# Shaping a minibinder against a DNA methylase domain

The starting design is a 93-residue minibinder that rests its third and fourth helices, and the loop between them, against a DNA methylase adenine-specific domain-containing protein. Structures and binding effects alike are computed by a model, not measured.

Target sequence: MVAHTIYAIIWEDIIRNITPCDDYELANRLARASHGNNAYAVECTQYSCKIGGRYVGGEFYEEDGVTRVRYIPTMEQQLAQLQAENAELTIALADMIGGVSI

Starting design: SEVYEEIKEKFKKAIELLKNSEDLDPNNQEVKKEFAKLLKEIKELVKNLKDDKEEGRYYLSNFEMMYPMYFSEEIEKEEKKKALKLFESIPED

Predicted structure:
């Protein structure tokens, strides 16, 4: 998945908006235009965060402020992980077979 | 839903309104009044959503951000053009 980058607009530790943007400086200008100089933007492309959630200490949370938001790997990341796991299993199987000297 | 589709159409209409404004002028009062009318309409539509509440909230929040993006003097003309293209991508998803 490589559609475009997504930013969370943060003000007072609350996610005020989530918007597509591929320009860090523009995303931060939009934040400040909307909410003033203490607002800012954080990339959230691979997080299942929602408007009304929290962003505290570099982590995304649900609206309750305590439940961590889930990371969502891309399809490429998932494929790469499965390929790495398959390679590990192949090596493990080969080791099991190779242990027999016949 | 029918309401959700009407929200999307209002969002697209707002983008066309802003794109077609001469010189993307933040002080165009006719555009500002028409935008405010569309914003009021989309707020009512979002209140009446039974399904797709999260998507409605998403559209409304981004609709509301278009106001300071376009009508504040903090976003320059070229950045407005870029932002409008990004907002335009929202109903394409």
């Amino acid at each position: 998945m490589v559609a475009h980058t997504i930013y969370a607009i943060i003000w007072e530790d609350i996610i005020r908006n989530i918007t597509p943007c591929d320009d860090y400086e523009l995303a931060n200008r939009l934040a400040r235009a909307s909410h003033g100089n203490n607002a800012y933007a954080v990339e959230c492309t691979q997080y299942s965060c929602k408007i009304g959630g929290r962003y505290v200490g570099g982590e995304f949370y649900e609206e309750d402020g305590v439940t961590r938001v889930r990371y969502i790997p891309t399809m490429e990341q998932q494929l790469a992980q499965l390929q790495a796991e398959n390679a590990e299993l192949t090596i493990a199987l080969a080791d099991m077979i190779g242990g027999v000297s016949i | 839903s029918e309401v959700y589709e009407e929200i999307k159409e209002k969002f697209k209409k707002a983008i066309e309104l802003l794109k077609n404004s001469e010189d993307l002028d933040p002080n165009n009062q006719e555009v500002k009044k028409e935008f405010a009318k569309l914003l009021k309409e989309i707020k009512e539509l979002v209140k009446n959503l039974k399904d797709d509440k999260e998507e409605g909230r998403y559209y409304l929040s981004n609709f509301e951000m278009m106001y300071p993006m376009y009508f504040s003097e903090e976003i320059e003309k070229e950045e407005k053009k870029k932002a409008l293209k990004l907002f335009e991508s929202i109903p394409e998803d």

Helix 3 runs along the target's strand from Arg16 to Thr19 and reaches the target helix carrying Leu30 and Ala33. Helix 4 covers target residues from Pro20 to Arg29. Each step edits the best design so far, initially the starting design. Edited residues always belong to the binder, and the partners they touch belong to the target.

## Contacts along helices 3 and 4

Q: Met69, in helix 3, packs against target Leu30. Does Met69 to Ala tend to improve or spoil predicted binding?

A: It tends to spoil it. Alanine hardly reaches Leu30, so methionine's length probably matters for covering this hydrophobic spot.

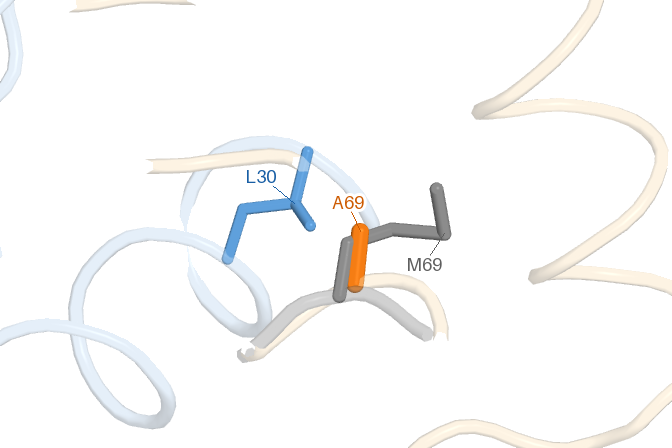
Met69 to Ala beside target Leu30, with the old side chain gray, the new one orange and target residues blue. In every panel, a dashed line is a polar contact in that particular model; the description keeps to bonds found in a majority of the models.

Q: Lys82, in helix 4, lies against target Leu26 and forms a salt bridge with Asp23. Is the Lys82 to Asn variant predicted to bind more tightly?

A: No, predicted binding is weaker. Short, neutral asparagine loses the salt bridge and only grazes Leu26. Lysine likely serves twice, through its charged tip and its greasy stem.

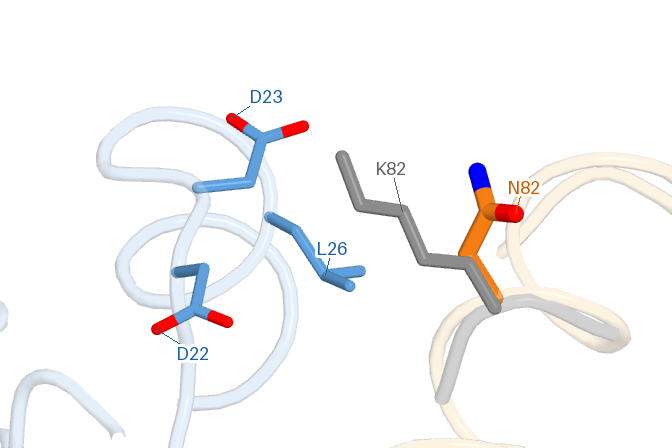
Lys82 to Asn near target Asp22, Asp23 and Leu26.

Q: Glu54 touches target Lys50, Lys82 pairs with Asp23, Ala83 grazes Leu26, and Leu86 meets Cys21. How does a variant with Glu54 to Lys, Lys82 to Met, Ala83 to Lys and Leu86 to Asn fare?

A: It fares far worse in the prediction, with no reliable placement on the target. Charge repulsion at Lys50 and a lost salt bridge are plausible causes, but neither is isolated.

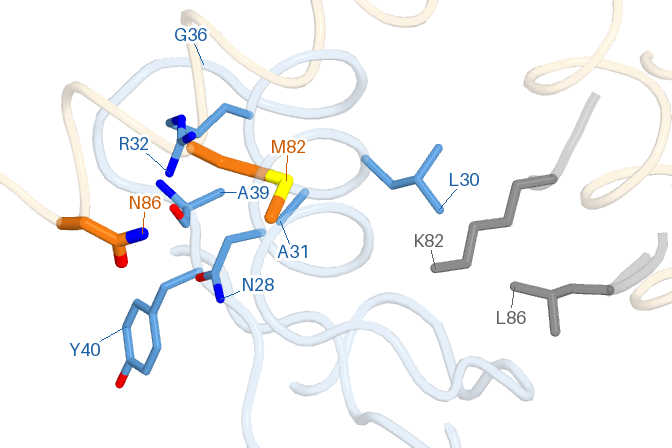
Leu86 to Asn and Lys82 to Met, overlaid on the earlier design's pose, with target residues including Asn28, Leu30 and Arg32.

Q: Ala83, in helix 4, only brushes target Leu26. Would Ala83 to Gly mature predicted affinity?

A: No, it erodes predicted affinity sharply. Glycine still brushes Leu26, but contacts shift elsewhere, and binder Asn62 loses its hydrogen bond to target Asn17. Glycine's flexibility may unsettle the helix.

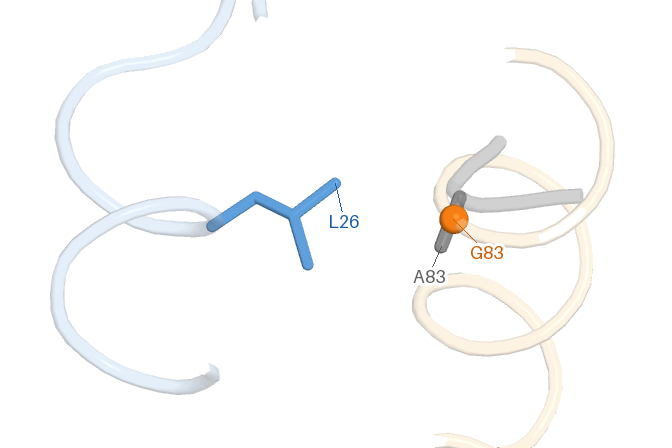
Ala83 to Gly beside target Leu26.

Q: Glu54 meets target Lys50, Pro68 sits on Ala33 and Ser34, Glu79 touches Leu26 and pairs with Arg29, and Asp93 has no steady partner. Do Glu54 to Ala, Pro68 to Leu, Glu79 to Asp and Asp93 to Leu together improve or spoil binding?

A: They are predicted to spoil it badly, leaving no dependable binding arrangement. Aspartate may be too short to reach Arg29, though any of the edits could contribute.

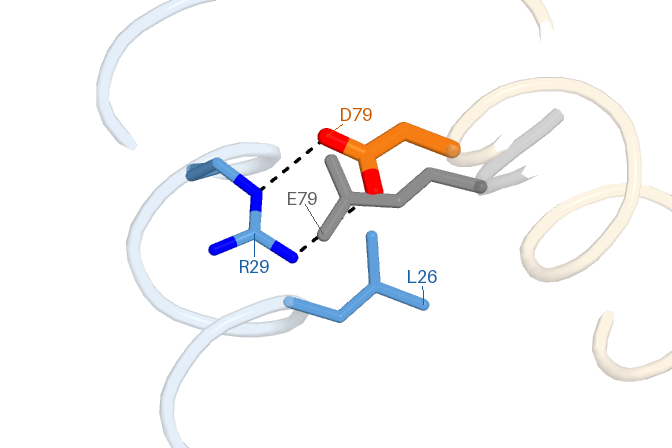
Glu79 to Asp near target Leu26 and Arg29.

Q: Ser61 hydrogen-bonds to target Asn17 and the Arg16 backbone, Glu74 skims Arg32 and Ala33, and Ile75 and Glu79 engage Arg29. Do Ser61 to Pro, Glu74 to Gln, Ile75 to Val and Glu79 to Gln give tighter binding?

A: No, predicted binding is much weaker, and the model cannot settle on a complex. Proline can disrupt a helix and glutamine cannot form a salt bridge, but the blame cannot be divided.

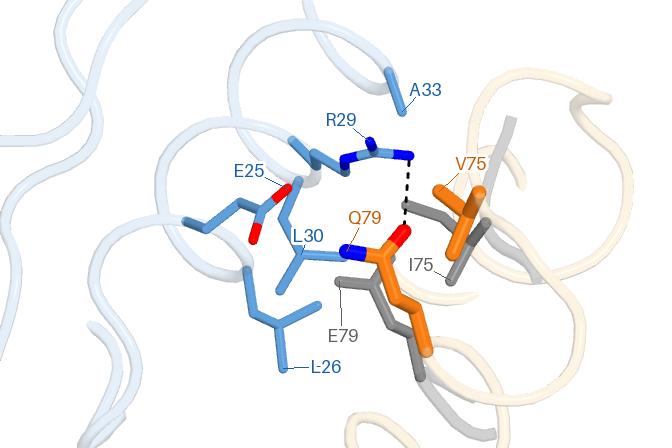
Glu79 to Gln and Ile75 to Val near target Leu26, Arg29 and Leu30.

## The target's 20–23 stretch and the strand before it

Q: Leu86, in helix 4, rests on target Cys21. How does Leu86 to Tyr fare against the best design so far?

A: It fares better in the prediction and is carried forward. Tyrosine packs against target His4, Pro20, Cys21, Asp22 and Leu26, and hydrogen-bonds to the Asp22 backbone. Its broad ring and polar tip seem to suit a partly polar patch that leucine leaves largely uncovered.

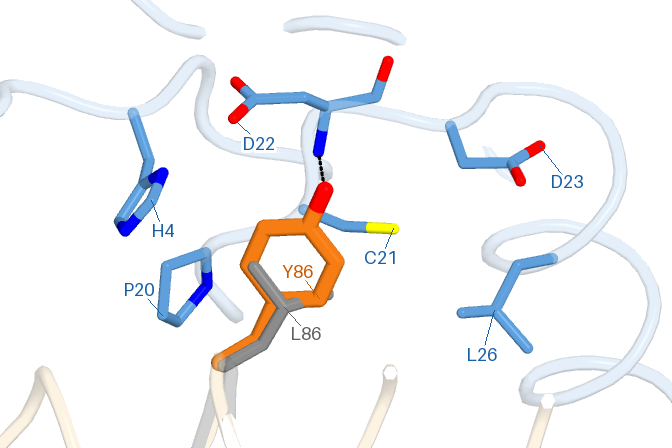
Leu86 to Tyr among target His4, Pro20, Cys21, Asp22 and Leu26.

Q: Arg57 leans on target Ile51, Ser61 bonds to Arg16 and Asn17, Pro68 covers Ala33 and Ser34, and Glu74 now grazes Arg29. Would Arg57 to Ile, Ser61 to Ala, Pro68 to Ala and Glu74 to Asp together mature affinity?

A: Yes, predicted affinity rises, and all four join Tyr86 in the best design so far. Ile57 keeps the Ile51 contact, Ala61 trades hydrogen bonds for packing on Asn17, and Ala68 and Asp74 keep their predecessors' partners. Elsewhere, binder Ala83 settles onto Leu26 and Leu30, and Tyr86 bonds to the Asp22 side chain. Helix-friendly alanines and a hydrophobic partner for Ile51 may help, but no edit earns the credit alone.

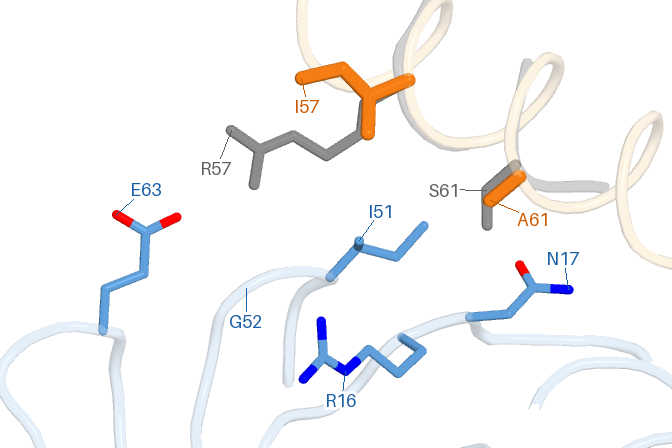
Ser61 to Ala and Arg57 to Ile near target Arg16, Asn17 and Ile51.

Q: Tyr58 touches target Ile51, Ile75 meets Arg29, Ala83 sits on Leu26 and Leu30, and Tyr86 covers the patch around Asp22. Do Tyr58 to Ser, Ile75 to Val, Ala83 to Gly and Tyr86 to Leu improve or spoil binding?

A: They tend to spoil predicted binding. Val75 still meets Arg29, but Ser58 and Gly83 make only glancing contact, and Leu86 keeps just Cys21. Every side chain shrinks, so lost packing is a likely cause.

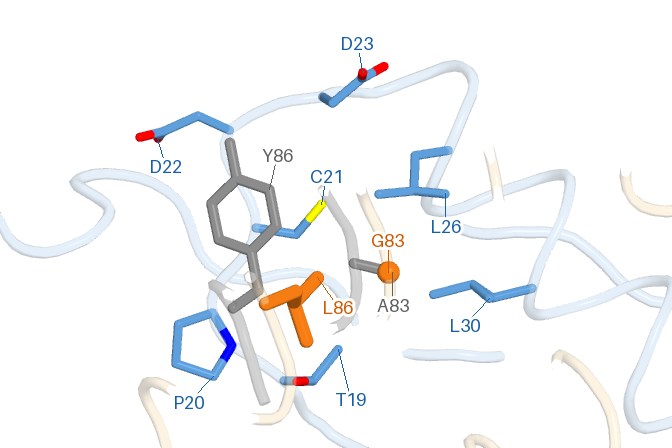
Tyr86 to Leu and Ala83 to Gly near target Cys21, Asp22, Leu26 and Leu30.

Q: Ile57 touches target Ile51, and Asn62 hydrogen-bonds to Asn17, Thr19 and the Ile18 backbone. Phe87 skims Thr19, while Ser89 skims His4 and Pro20. Do Ile57 to Tyr, Asn62 to Lys, Phe87 to Gln and Ser89 to Gln tighten binding?

A: No, predicted binding is far weaker. Gln87 bonds to Thr19 and Gln89 to the Ala3 backbone, but Tyr57 hardly touches Ile51, and Lys62 keeps only the Ile18 bond. The new bonds apparently fail to offset the losses.

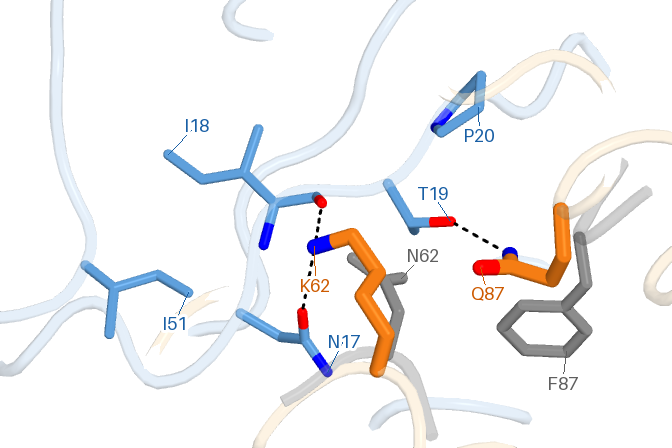
Asn62 to Lys and Phe87 to Gln near target Asn17, Ile18 and Thr19.

## The connecting loop and the middle of helix 3

Q: Ile75, in the loop, packs against target Arg29. How does Ile75 to Val fare by itself?

A: It fares far worse in the prediction, with no trustworthy docked position. The contacts do not explain so large an effect, especially since Val75 still meets Arg29 in the earlier variant containing Ser58.

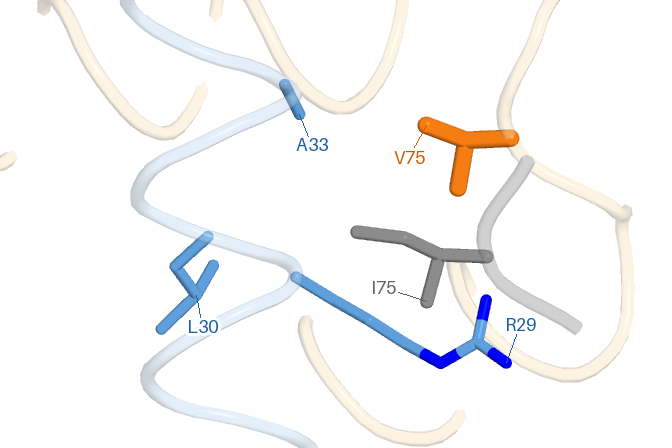
Ile75 to Val near target Arg29, Leu30 and Ala33.

Q: Asn62, in helix 3, hydrogen-bonds along target Asn17, Ile18 and Thr19. Would Asn62 to Thr mature affinity?

A: No, it erodes predicted affinity. Threonine keeps only the Asn17 bond. Asparagine's amide, with a separate donor and acceptor, probably spans this strand better than a short hydroxyl side chain.

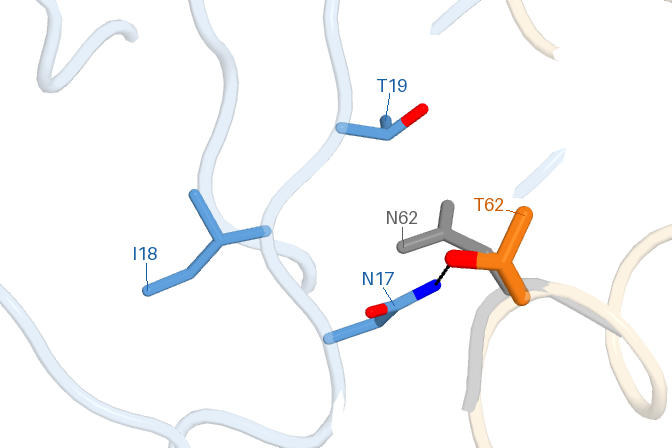
Asn62 to Thr beside target Asn17, Ile18 and Thr19.

Q: With Asn62 bonded to that same strand, does Asn62 to Leu improve or spoil binding?

A: It spoils predicted binding severely. Leucine only skims the strand, and binder Glu54 and Ile57 lose their packing on target Lys50 and Ile51. Leucine is close to asparagine in size, which suggests that polarity is what matters here.

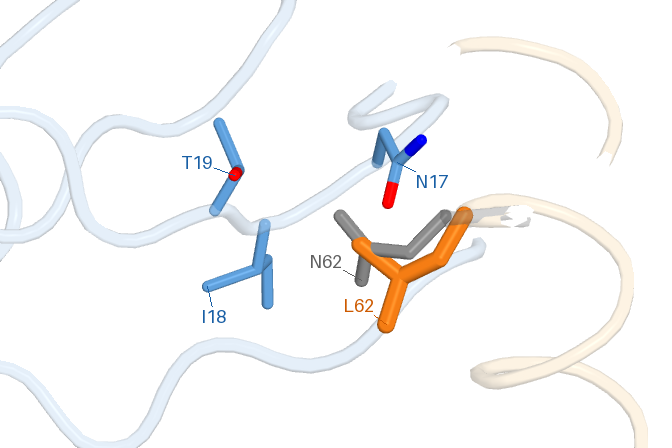
Asn62 to Leu beside target Asn17, Ile18 and Thr19.

Q: Ile75 and Glu79 engage target Arg29, with Glu79 also near Leu26 and the like-charged Asp23. Phe87 grazes Thr19, and Ile90 rests on Pro20. Do Ile75 to Lys, Glu79 to Asp, Phe87 to Trp and Ile90 to Val tighten binding?

A: No, predicted binding is much weaker, and the binder's position becomes uncertain. Lys75 could repel Arg29, though this step cannot single it out.

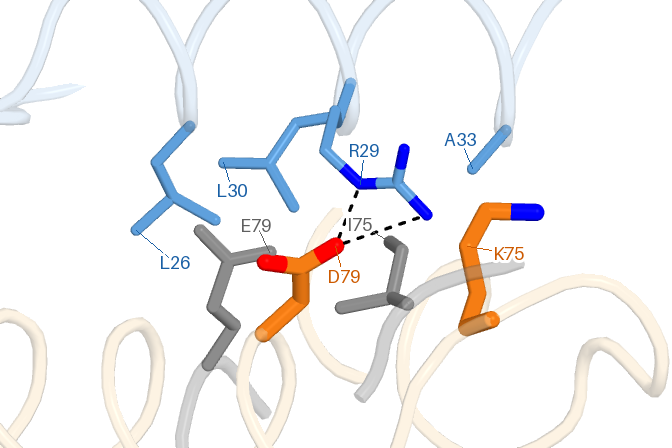
Glu79 to Asp and Ile75 to Lys near target Leu26, Arg29 and Ala33.

## Around the target's amino terminus, helix and Lys50

Q: Ser89, in helix 4, lightly touches target His4 and Pro20. How does Ser89 to Asp fare?

A: It fares about equally in the prediction and is not kept. Aspartate packs against His4 and hydrogen-bonds to it, perhaps gaining little because water competes for the same groups.

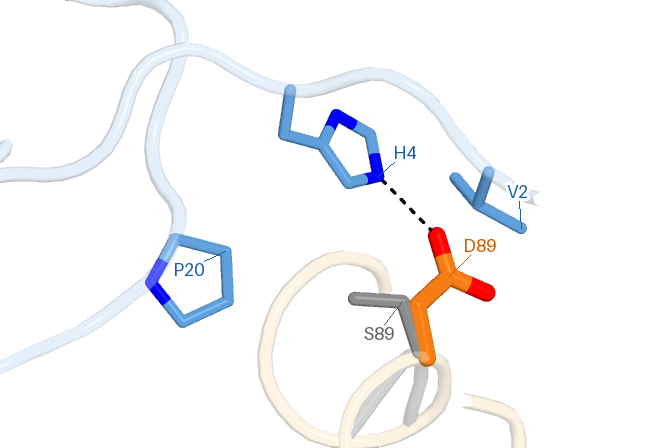
Ser89 to Asp near target Val2, His4 and Pro20.

Q: Ala68, in helix 3, sits on target Ala33 and Ser34. Would Ala68 to Ser mature affinity?

A: No, predicted affinity stays about flat, and alanine remains. Serine packs only on Ser34, so this spot seems to tolerate either small side chain.

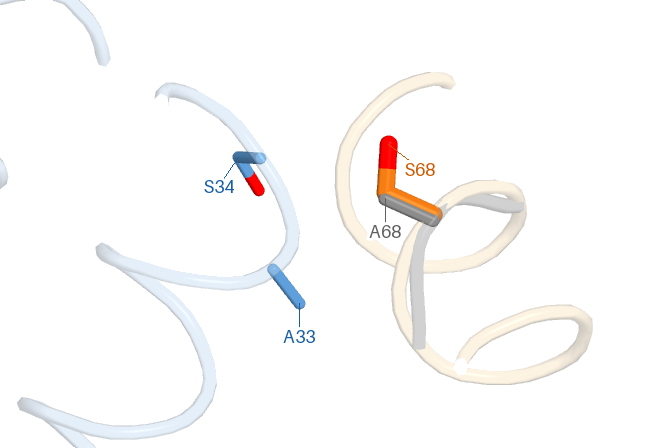
Ala68 to Ser beside target Ala33 and Ser34.

Q: Met65, in helix 3, nestles among target Ile9, Thr19 and Leu30. Does Met65 to Tyr improve or spoil binding?

A: It spoils predicted binding badly. Tyrosine touches Ile9, Asn17, Leu30 and Ser34 and bonds to His35, yet binder Ala61 and Glu79 lose their packing on Asn17 and Leu26. The rigid ring may force a poorer fit than flexible methionine allows.

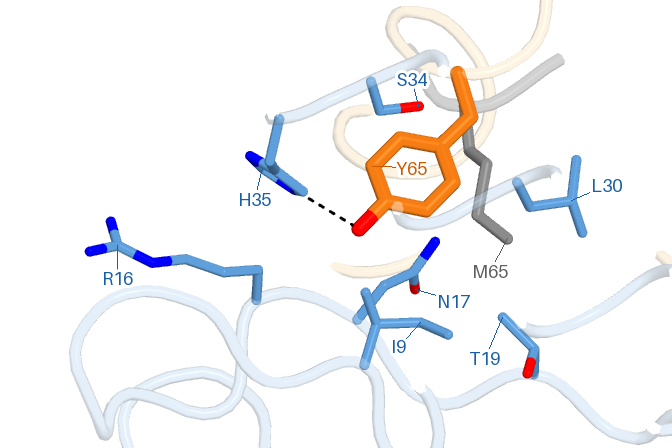
Met65 to Tyr among target Ile9, Asn17, Leu30, Ser34 and His35.

Q: Glu54 now forms a salt bridge with target Lys50, while Ser72, Asp74 and Phe87 graze Ala33, Arg29 and Thr19, respectively. Do Glu54 to Lys, Ser72 to Val, Asp74 to Glu and Phe87 to Thr tighten binding?

A: No, predicted binding is far weaker, and no convincing complex emerges. Facing Lys50 with another lysine is a reasonable suspect, but that edit is never tested alone.

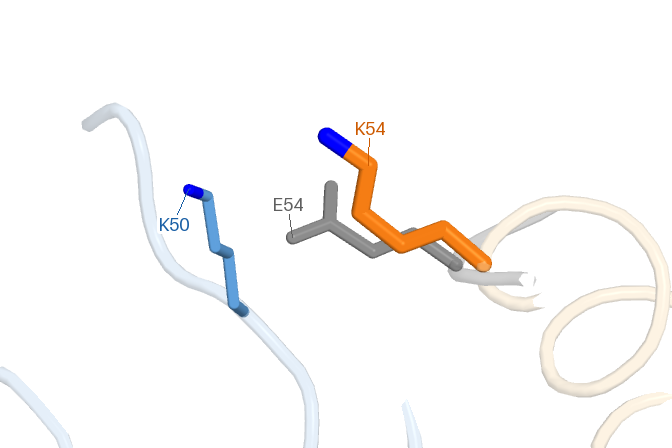
Glu54 to Lys beside target Lys50.

## What this target wants

The best design overall carries Arg57 to Ile, Ser61 to Ala, Pro68 to Ala, Glu74 to Asp and Leu86 to Tyr. Its modelled interface is confident, and it is predicted to bind better than the start.

Final design: SEVYEEIKEKFKKAIELLKNSEDLDPNNQEVKKEFAKLLKEIKELVKNLKDDKEEGIYYLANFEMMYAMYFSEDIEKEEKKKALKYFESIPED

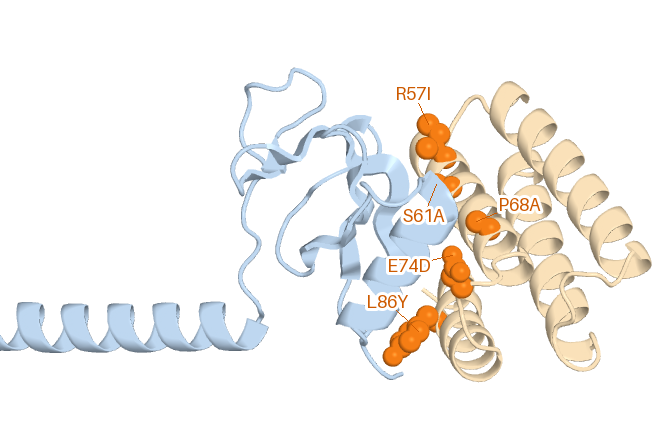
The whole final complex, with the target pale blue, the binder pale orange and side chains that differ from the start as orange spheres.

On binder helix 3, the predictions favor asparagine at 62 to bond along the target strand, and flexible methionines at 65 and 69 against target Leu30. Small residues fit at 61 and 68, and isoleucine at 57 meets target Ile51, although these arrive as a group. In the loop, they favor isoleucine at 75 against target Arg29.

On helix 4, they favor tyrosine at 86 over the target's Asp22 patch, lysine at 82 for Asp23, and alanine at 83 beside Leu26. Glutamates at 54 and 79 complement target Lys50 and Arg29, though the evidence comes only from combined edits.

The predictions argue against glycine at 83, shorter side chains at 69, 75 or 82, tyrosine at 65, and giving up the amide at 62. They favor added contacts that leave the rest of the interface seated, since a new hydrogen bond alone is no guarantee of a gain.